A nanobody against a Phascolarctobacterium histidine kinase

A tryptophan sits in a helix near the end of the target chain, offering a broad aromatic ring among aliphatic side chains and lysines. The target is a histidine kinase from Phascolarctobacterium, possibly just one domain of it, and the binder is a nanobody. However plausible they look, the structures and binding effects here are all computed, not measured.

Target sequence: MTEKVKETKVLDMEQKRADKIDKMQQFLTDNKIDCFDVQKIEDERHTTIFRSRMEVKGQILPMAVLMDDSVYIILQVQIAPQVIPEAKLPELAAAINNMNNNVRPFKFTVSEKGDFMLNACITAENNTFNPVLLNAIIGEALKFLEAQYSNIMEAIWKK

Starting nanobody: QVQLVESGGGLVQAGGSLRLSCAASGITVSRMSGGWYRQAPGKERELVAGIFSVNGNTYYADSVKGRFTISRDNAKNTVYLQMNSLKPEDTAVYYCAALIARSSEAPYWGQGTQVTVSS

Modelled complex:
Amino acid sequence: MTEKVKETKVLDMEQKRADKIDKMQQFLTDNKIDCFDVQKIEDERHTTIFRSRMEVKGQILPMAVLMDDSVYIILQVQIAPQVIPEAKLPELAAAINNMNNNVRPFKFTVSEKGDFMLNACITAENNTFNPVLLNAIIGEALKFLEAQYSNIMEAIWKK
Amino acid sequence: QVQLVESGGGLVQAGGSLRLSCAASGITVSRMSGGWYRQAPGKERELVAGIFSVNGNTYYADSVKGRFTISRDNAKNTVYLQMNSLKPEDTAVYYCAALIARSSEAPYWGQGTQVTVSS
């Protein structure tokens, strides 16, 4: 019984991860979306990364969707890598908080390396993952960034 | 100590061109995000253009887009602003600035170079 329970738990985790990945891949195929490169990471959570990019005001912004053994699906967009000085964080944090109050599905942060990032965390069990919802969130992020790019750049570069 | 020294300003007729240079010392230009600002008399300093260190993405103010080009030359440790189709309203002191990730200071400033565009 104990060994059978452990084996069933391992199969459930693999099935949950595989189901999310399969649904994502099927969605991309069904919609003829071919701009994602898929990378499997040999880590404890068996992370699979769907890498792509956004074009915003003529600039290429790297984008990634991370899926692993957990119920979490992570969207990341790198708006400006390795640019933010620590001295600028207090002023920029106020601007970031204001932006975050005007959006629902994603948040802006500055990473420990000084990257200006857009992040979203979607929670779904394997059986309930809806790639149409994820795609809608990506679309909303693109629309927001297109509309706000000048304001974001001015916040990063402001004296 | 990071130091930025601008050059290349001067008097030019409308429709003309100038190239501003920002020579950096104390840091390599590949490790900084370089920016050009300008300040006209009686106005606040405004961002004109920026180039990000890692990916080389650029940003331009709407008033200069299509006319100005920011670039960098790692061998010369210099950031450039190529200014074409100059207008009298481009008259200002132009400042080079640097953003350095995780730095305790921001931004680093040059002393400025005057650009005057006559009609």

Numbering runs sequentially along each chain, with no antibody scheme, and the tryptophan is the target's W157. Every replacement is in the binder. Each mutant is made from and compared with the template, the best design so far.

Good or bad for binding: F52E? Prediction: very bad. In CDR2, F52 lies against the target's A80, V83, M153 and W157, and with glutamate the nanobody finds no reliable pose. This patch is largely nonpolar, so the likely cost is losing a ring and burying a charge without a partner. The template stays.

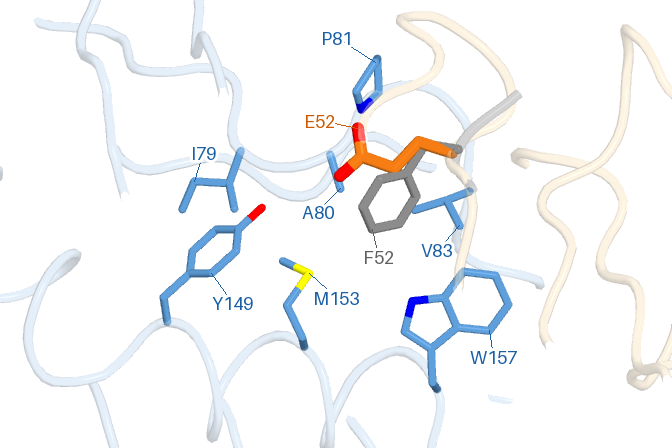
F52E laid onto the template's pose near A80, V83, M153 and W157, with the old side chain gray, the new one orange and target residues blue. Throughout, dashed lines are the polar contacts of just the one model drawn; only those that persist from model to model count as bonds in the text.

What, is the binding consequence of S33H? Prediction: decline, and a steep one. The small CDR1 serine rests against the target's W157, whereas the histidine mutant cannot be placed with confidence. An imidazole ring may need more room than this spot offers. We keep serine.

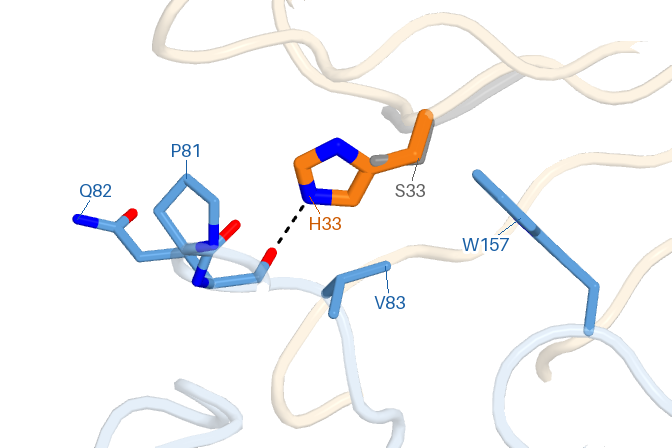
S33H with the target's P81, Q82, V83 and W157.

If we swap in Y59I, does the binder hold the target any differently? Prediction: yes, it loses some hold. Y59 of CDR2 covers the target's Y149, S150 and M153; isoleucine trades S150 for W157. There are gains elsewhere, including S33 meeting the target's V83, but the binder's N57 loses its hydrogen bond to the I60 backbone and its L99 leaves I156. A short, branched side chain probably covers this helix less well than a flat ring. Tyrosine remains.

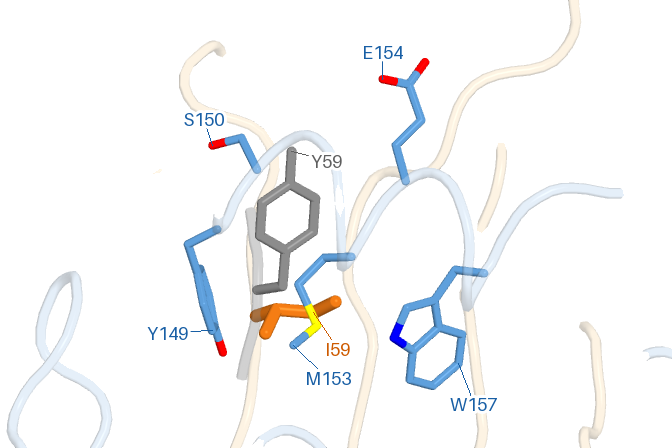
Y59I beside the target's Y149, S150, M153 and W157.

Is the combination of G34R, V54I and A101P harmful or helpful? Prediction: helpful, apparently. Position 34 in CDR1 only grazes the target's W157, before and after. I54 in CDR2 keeps valine's contacts with the target's P81 and Q82, and P101 in CDR3 keeps alanine's with Q82 and V83. Elsewhere, the binder's Y59 gains a hydrogen bond to E154 and its R45 loses a like-charge encounter with K159, though S53 gives up a bond to the Q82 backbone. Isoleucine may add nonpolar surface and proline may stiffen the loop, but no single replacement can take the credit. All three enter the template.

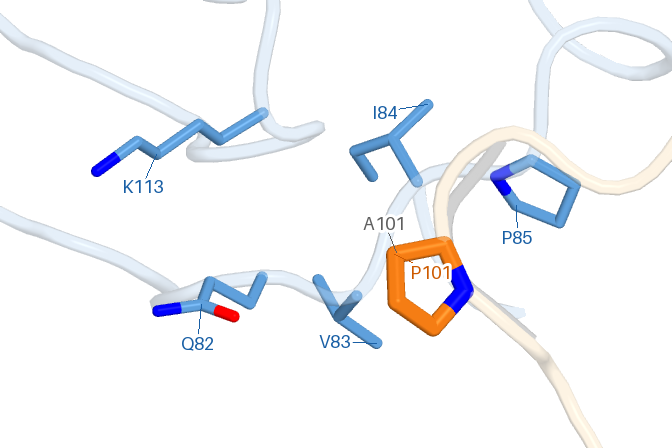
A101P with the target's Q82, V83, I84 and P85.

Any binding penalty from R31Y, S33G and L99E together? Prediction: yes, a heavy one. In CDR1, R31 just brushes the target's Q82 and S33 touches W157, while L99 of CDR3 nestles among V83, P85, I156 and W157. The mutant has no dependable pose. A carboxylate in that greasy hollow is the natural suspect, although the three changes are not separated. None is kept.

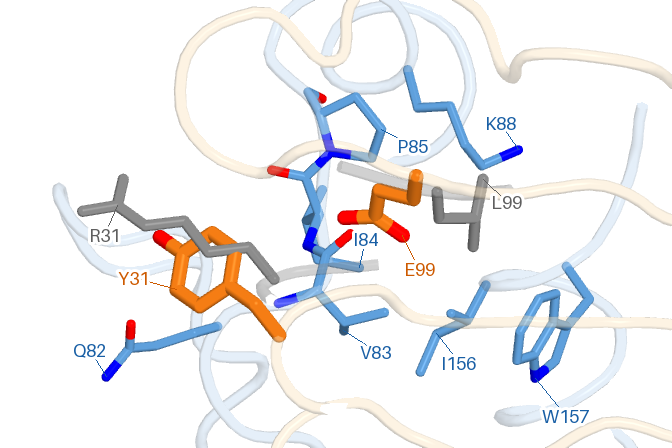
L99E and R31Y laid onto the template's pose, with the target's Q82, V83, P85, I156 and W157.

Do G35A, I51V and S104T together damage binding? Prediction: they do, severely. G35 in CDR1 and I51 in CDR2 hardly reach the target's W157, and S104 in CDR3 hardly reaches A87. Yet these modest changes leave no credible pose. The contacts do not explain it, and the template is unchanged.

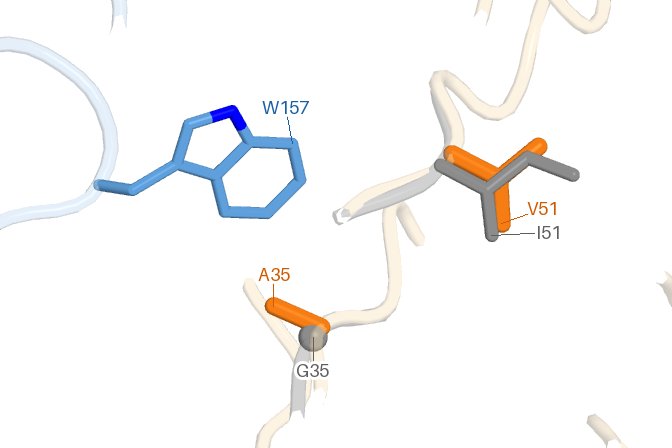
G35A and I51V near the target's W157.

Good or bad for binding: G35A alone? Prediction: bad. The added methyl presses on the target's W157, which glycine only skims. The binder's P107 gains contact with K159, but its R45 loses contact with that lysine and its Y59 loses the hydrogen bond to E154. Glycine probably leaves space that the tryptophan needs, so an extra contact need not be a benefit. The drop is smaller than with all three replacements, suggesting that the other two add to the harm. Glycine stays.

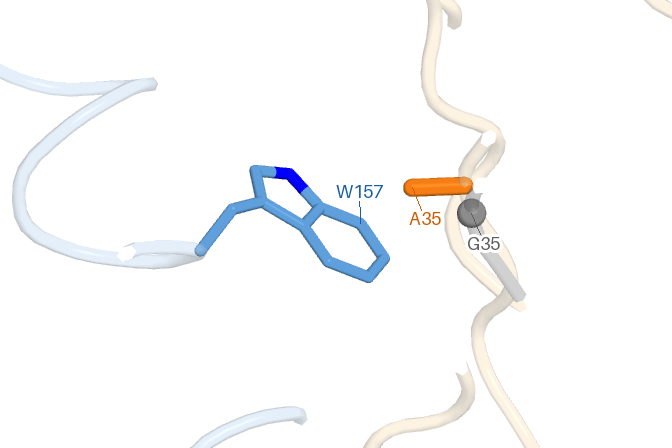
G35A next to the target's W157.

Which word sums up the binding consequence of N55M, N57W and P101W? Prediction: decline, on a large scale. In CDR2, N55 leans on the target's P81, and N57 meets Q59 while hydrogen bonding to the I60 backbone. P101 sits against Q82 and V83. With bulkier residues at all three places, no convincing complex emerges. Crowding and lost polar pairing are both possible causes, and the mutant is dropped.

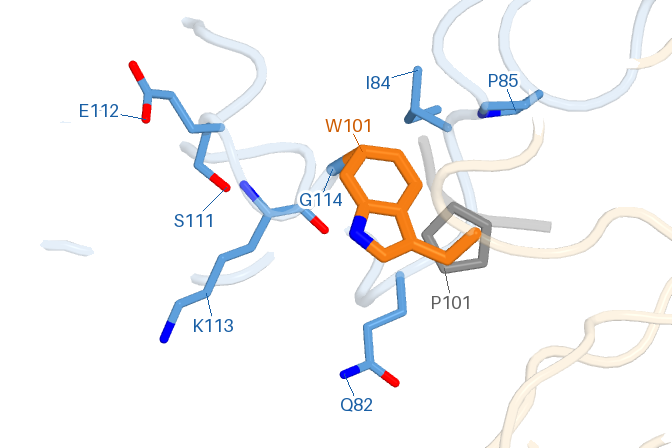
P101W amid the target's Q82, I84, P85, E112 and K113.

With N57P swapped in, does the binder's grip change? Prediction: yes, it loses much of its hold. Asparagine reaches the target's strand at Q59 and I60, and the proline mutant has no settled pose. Proline cannot donate a hydrogen bond to the I60 backbone, and it may also distort CDR2 beside T58, whose own backbone bonds to the target's Q59. We retain N57.

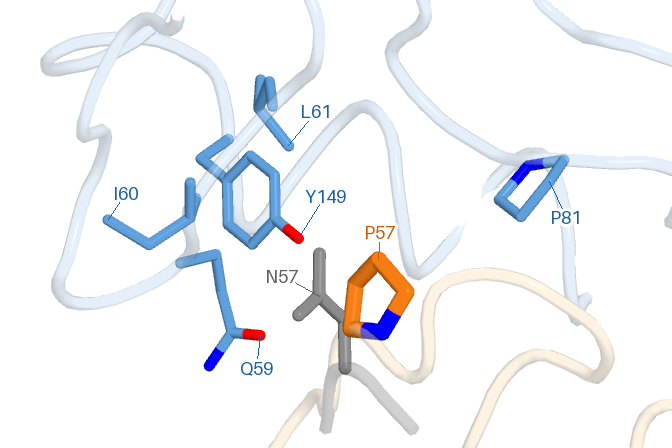
N57P with the target's Q59, I60, L61 and P81.

Are G50P, L99M and P101R, taken together, harmful or helpful? Prediction: very harmful, apparently. P50 in CDR2 bears on the target's W157, where glycine makes only glancing contact. M99 keeps leucine's partners. R101 leaves Q82 and V83 to hydrogen bond with the backbone of E86, E112 and K113, and the binder's T58 gains a bond to Q59. However, R102 and S103 of CDR3 lose their backbone pairing with the target's I84 and A87, respectively. A displaced CDR3 or a crowded tryptophan could outweigh the new bonds; we cannot tell which. The template stands.

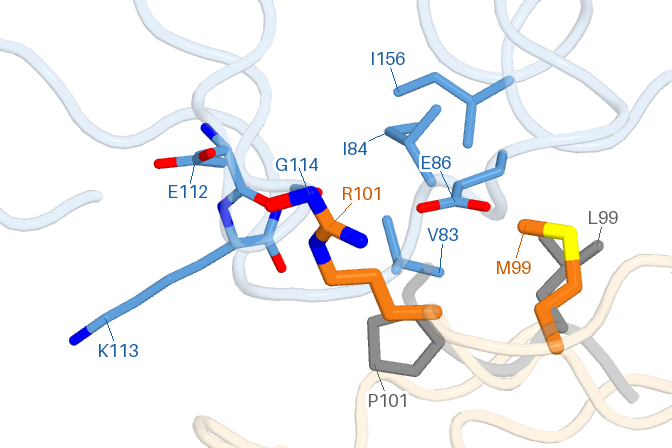
L99M and P101R with the target's V83, E86, E112, K113 and I156.

Does I51W carry a binding penalty? Prediction: yes, a large one. I51 scarcely touches the target's W157, yet the mutant yields no trustworthy pose. This position usually faces into a nanobody's core, so a big ring may disturb the support for CDR2, something the interface contacts cannot show. Isoleucine is kept.

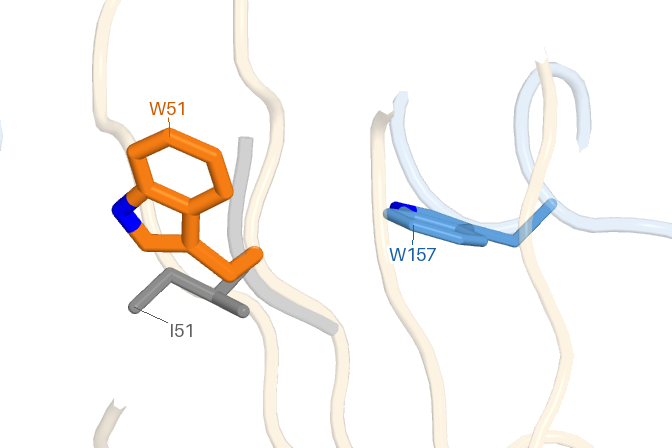
I51W laid onto the template's pose, near the target's W157.

Does F52E damage binding in the present template? Prediction: it does, and binding suffers badly. Phenylalanine still spans the target's A80, V83, M153 and W157, and glutamate again leaves the pose unresolved. The replacements adopted since the first attempt seem to make this patch no more welcoming to a charge. F52 remains.

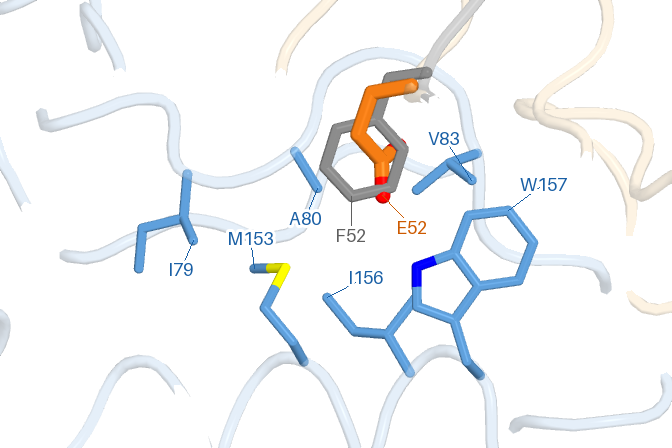
F52E laid onto the current template's pose, with the target's A80, V83, M153, I156 and W157.

Good or bad for binding: S53A? Prediction: good. This CDR2 serine has already lost its hydrogen bond to the target's Q82 and now only brushes it; alanine makes no lasting contact at all. Removing an idle hydroxyl might suit the loop, but the contacts offer no explanation. A53 joins the template.

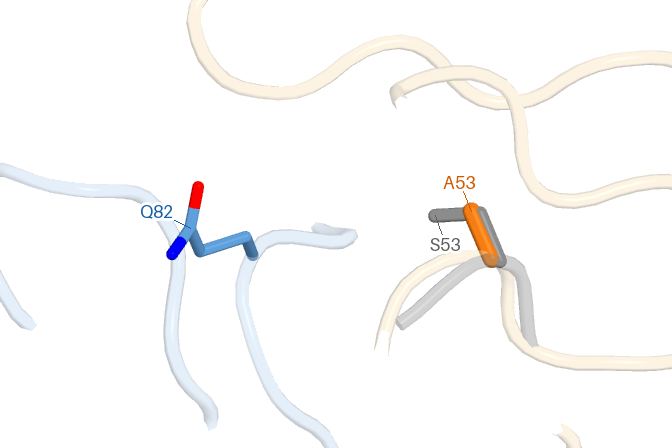
S53A near the target's Q82.

How would one word describe the binding consequence of I51Y, P101M and R102K? Prediction: decline, and a severe one. I51 lies at the fringe of the target's W157, and P101 meets Q82 and V83. R102 pairs its backbone with I84, bonds to the E112 backbone and lies along E112 and K113. No firm pose survives. Lysine keeps the charge but lacks arginine's spread of hydrogen bond donors, while tyrosine at 51 recalls the earlier tryptophan. Any of the three could contribute, and none is adopted.

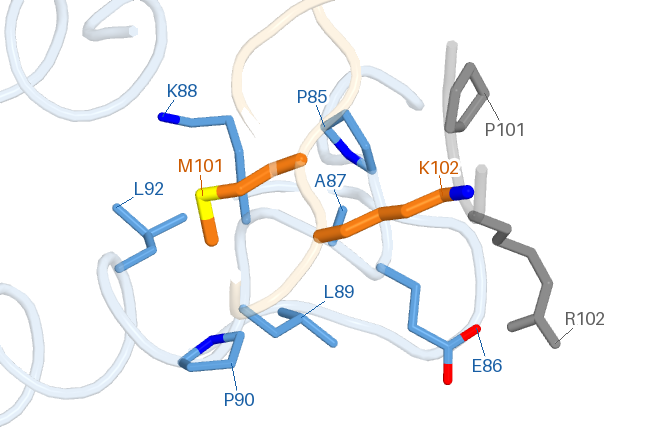
P101M and R102K laid onto the template's pose, with the target's P85, E86, A87 and K88.

If we swap in P107F, does the binder hold on any differently? Prediction: yes, it holds on better. The CDR3 proline touches the target's K159, and phenylalanine reaches K158 as well. A ring can lie along the hydrocarbon stems of lysines, which plausibly helps here. The binder's F52 gains contact with I156 and its Y59 with E154, while S33 and Y37 no longer rest on W157 and L99 leaves I156. F107 is carried forward.

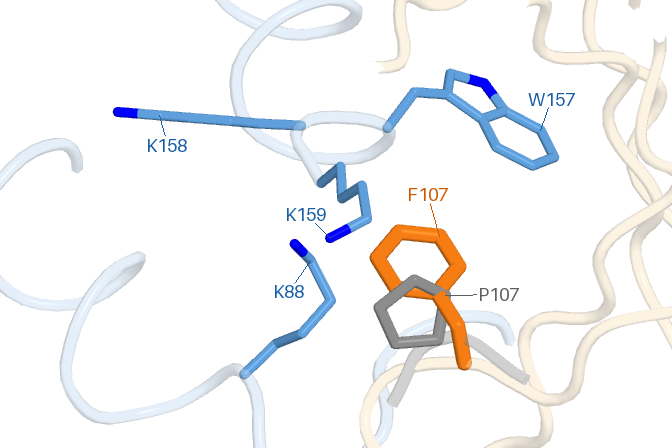
P107F with the target's K88, W157, K158 and K159.

This mutant is the best overall, carrying G34R, S53A, V54I, A101P and P107F. It is predicted to bind far better than the start, with a confidently modelled interface.

Final nanobody: QVQLVESGGGLVQAGGSLRLSCAASGITVSRMSRGWYRQAPGKERELVAGIFAINGNTYYADSVKGRFTISRDNAKNTVYLQMNSLKPEDTAVYYCAALIPRSSEAFYWGQGTQVTVSS

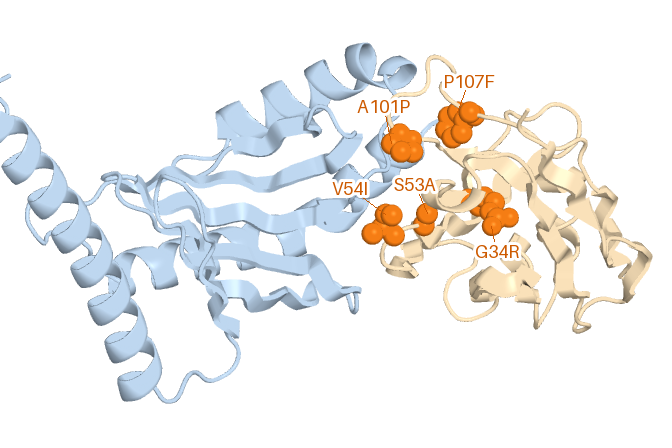
The final complex, with the target pale blue, the binder pale orange and side chains that differ from the start as orange spheres.

What, then, does this target want? The predictions favor a nonpolar cradle for its W157 and nearby V83 and M153, built from the binder's L47, F52 and L99, with Y37 bonding to the tryptophan's backbone. They favor small residues at binder positions 33 and 35, isoleucine at 51 and alanine at 53. Around the rim, they favor N57 bonding to the target's strand, Y59 covering the helix and reaching E154, and an aromatic ring at 107 against the terminal lysines. The preferred designs also keep the backbones of R102 and S103 paired with the target's I84, E86 and A87, while R34, I54 and P101 are supported only as a set. The predictions argue against a negative charge in the cradle, extra bulk at 33, 35 or 51, and proline at 57.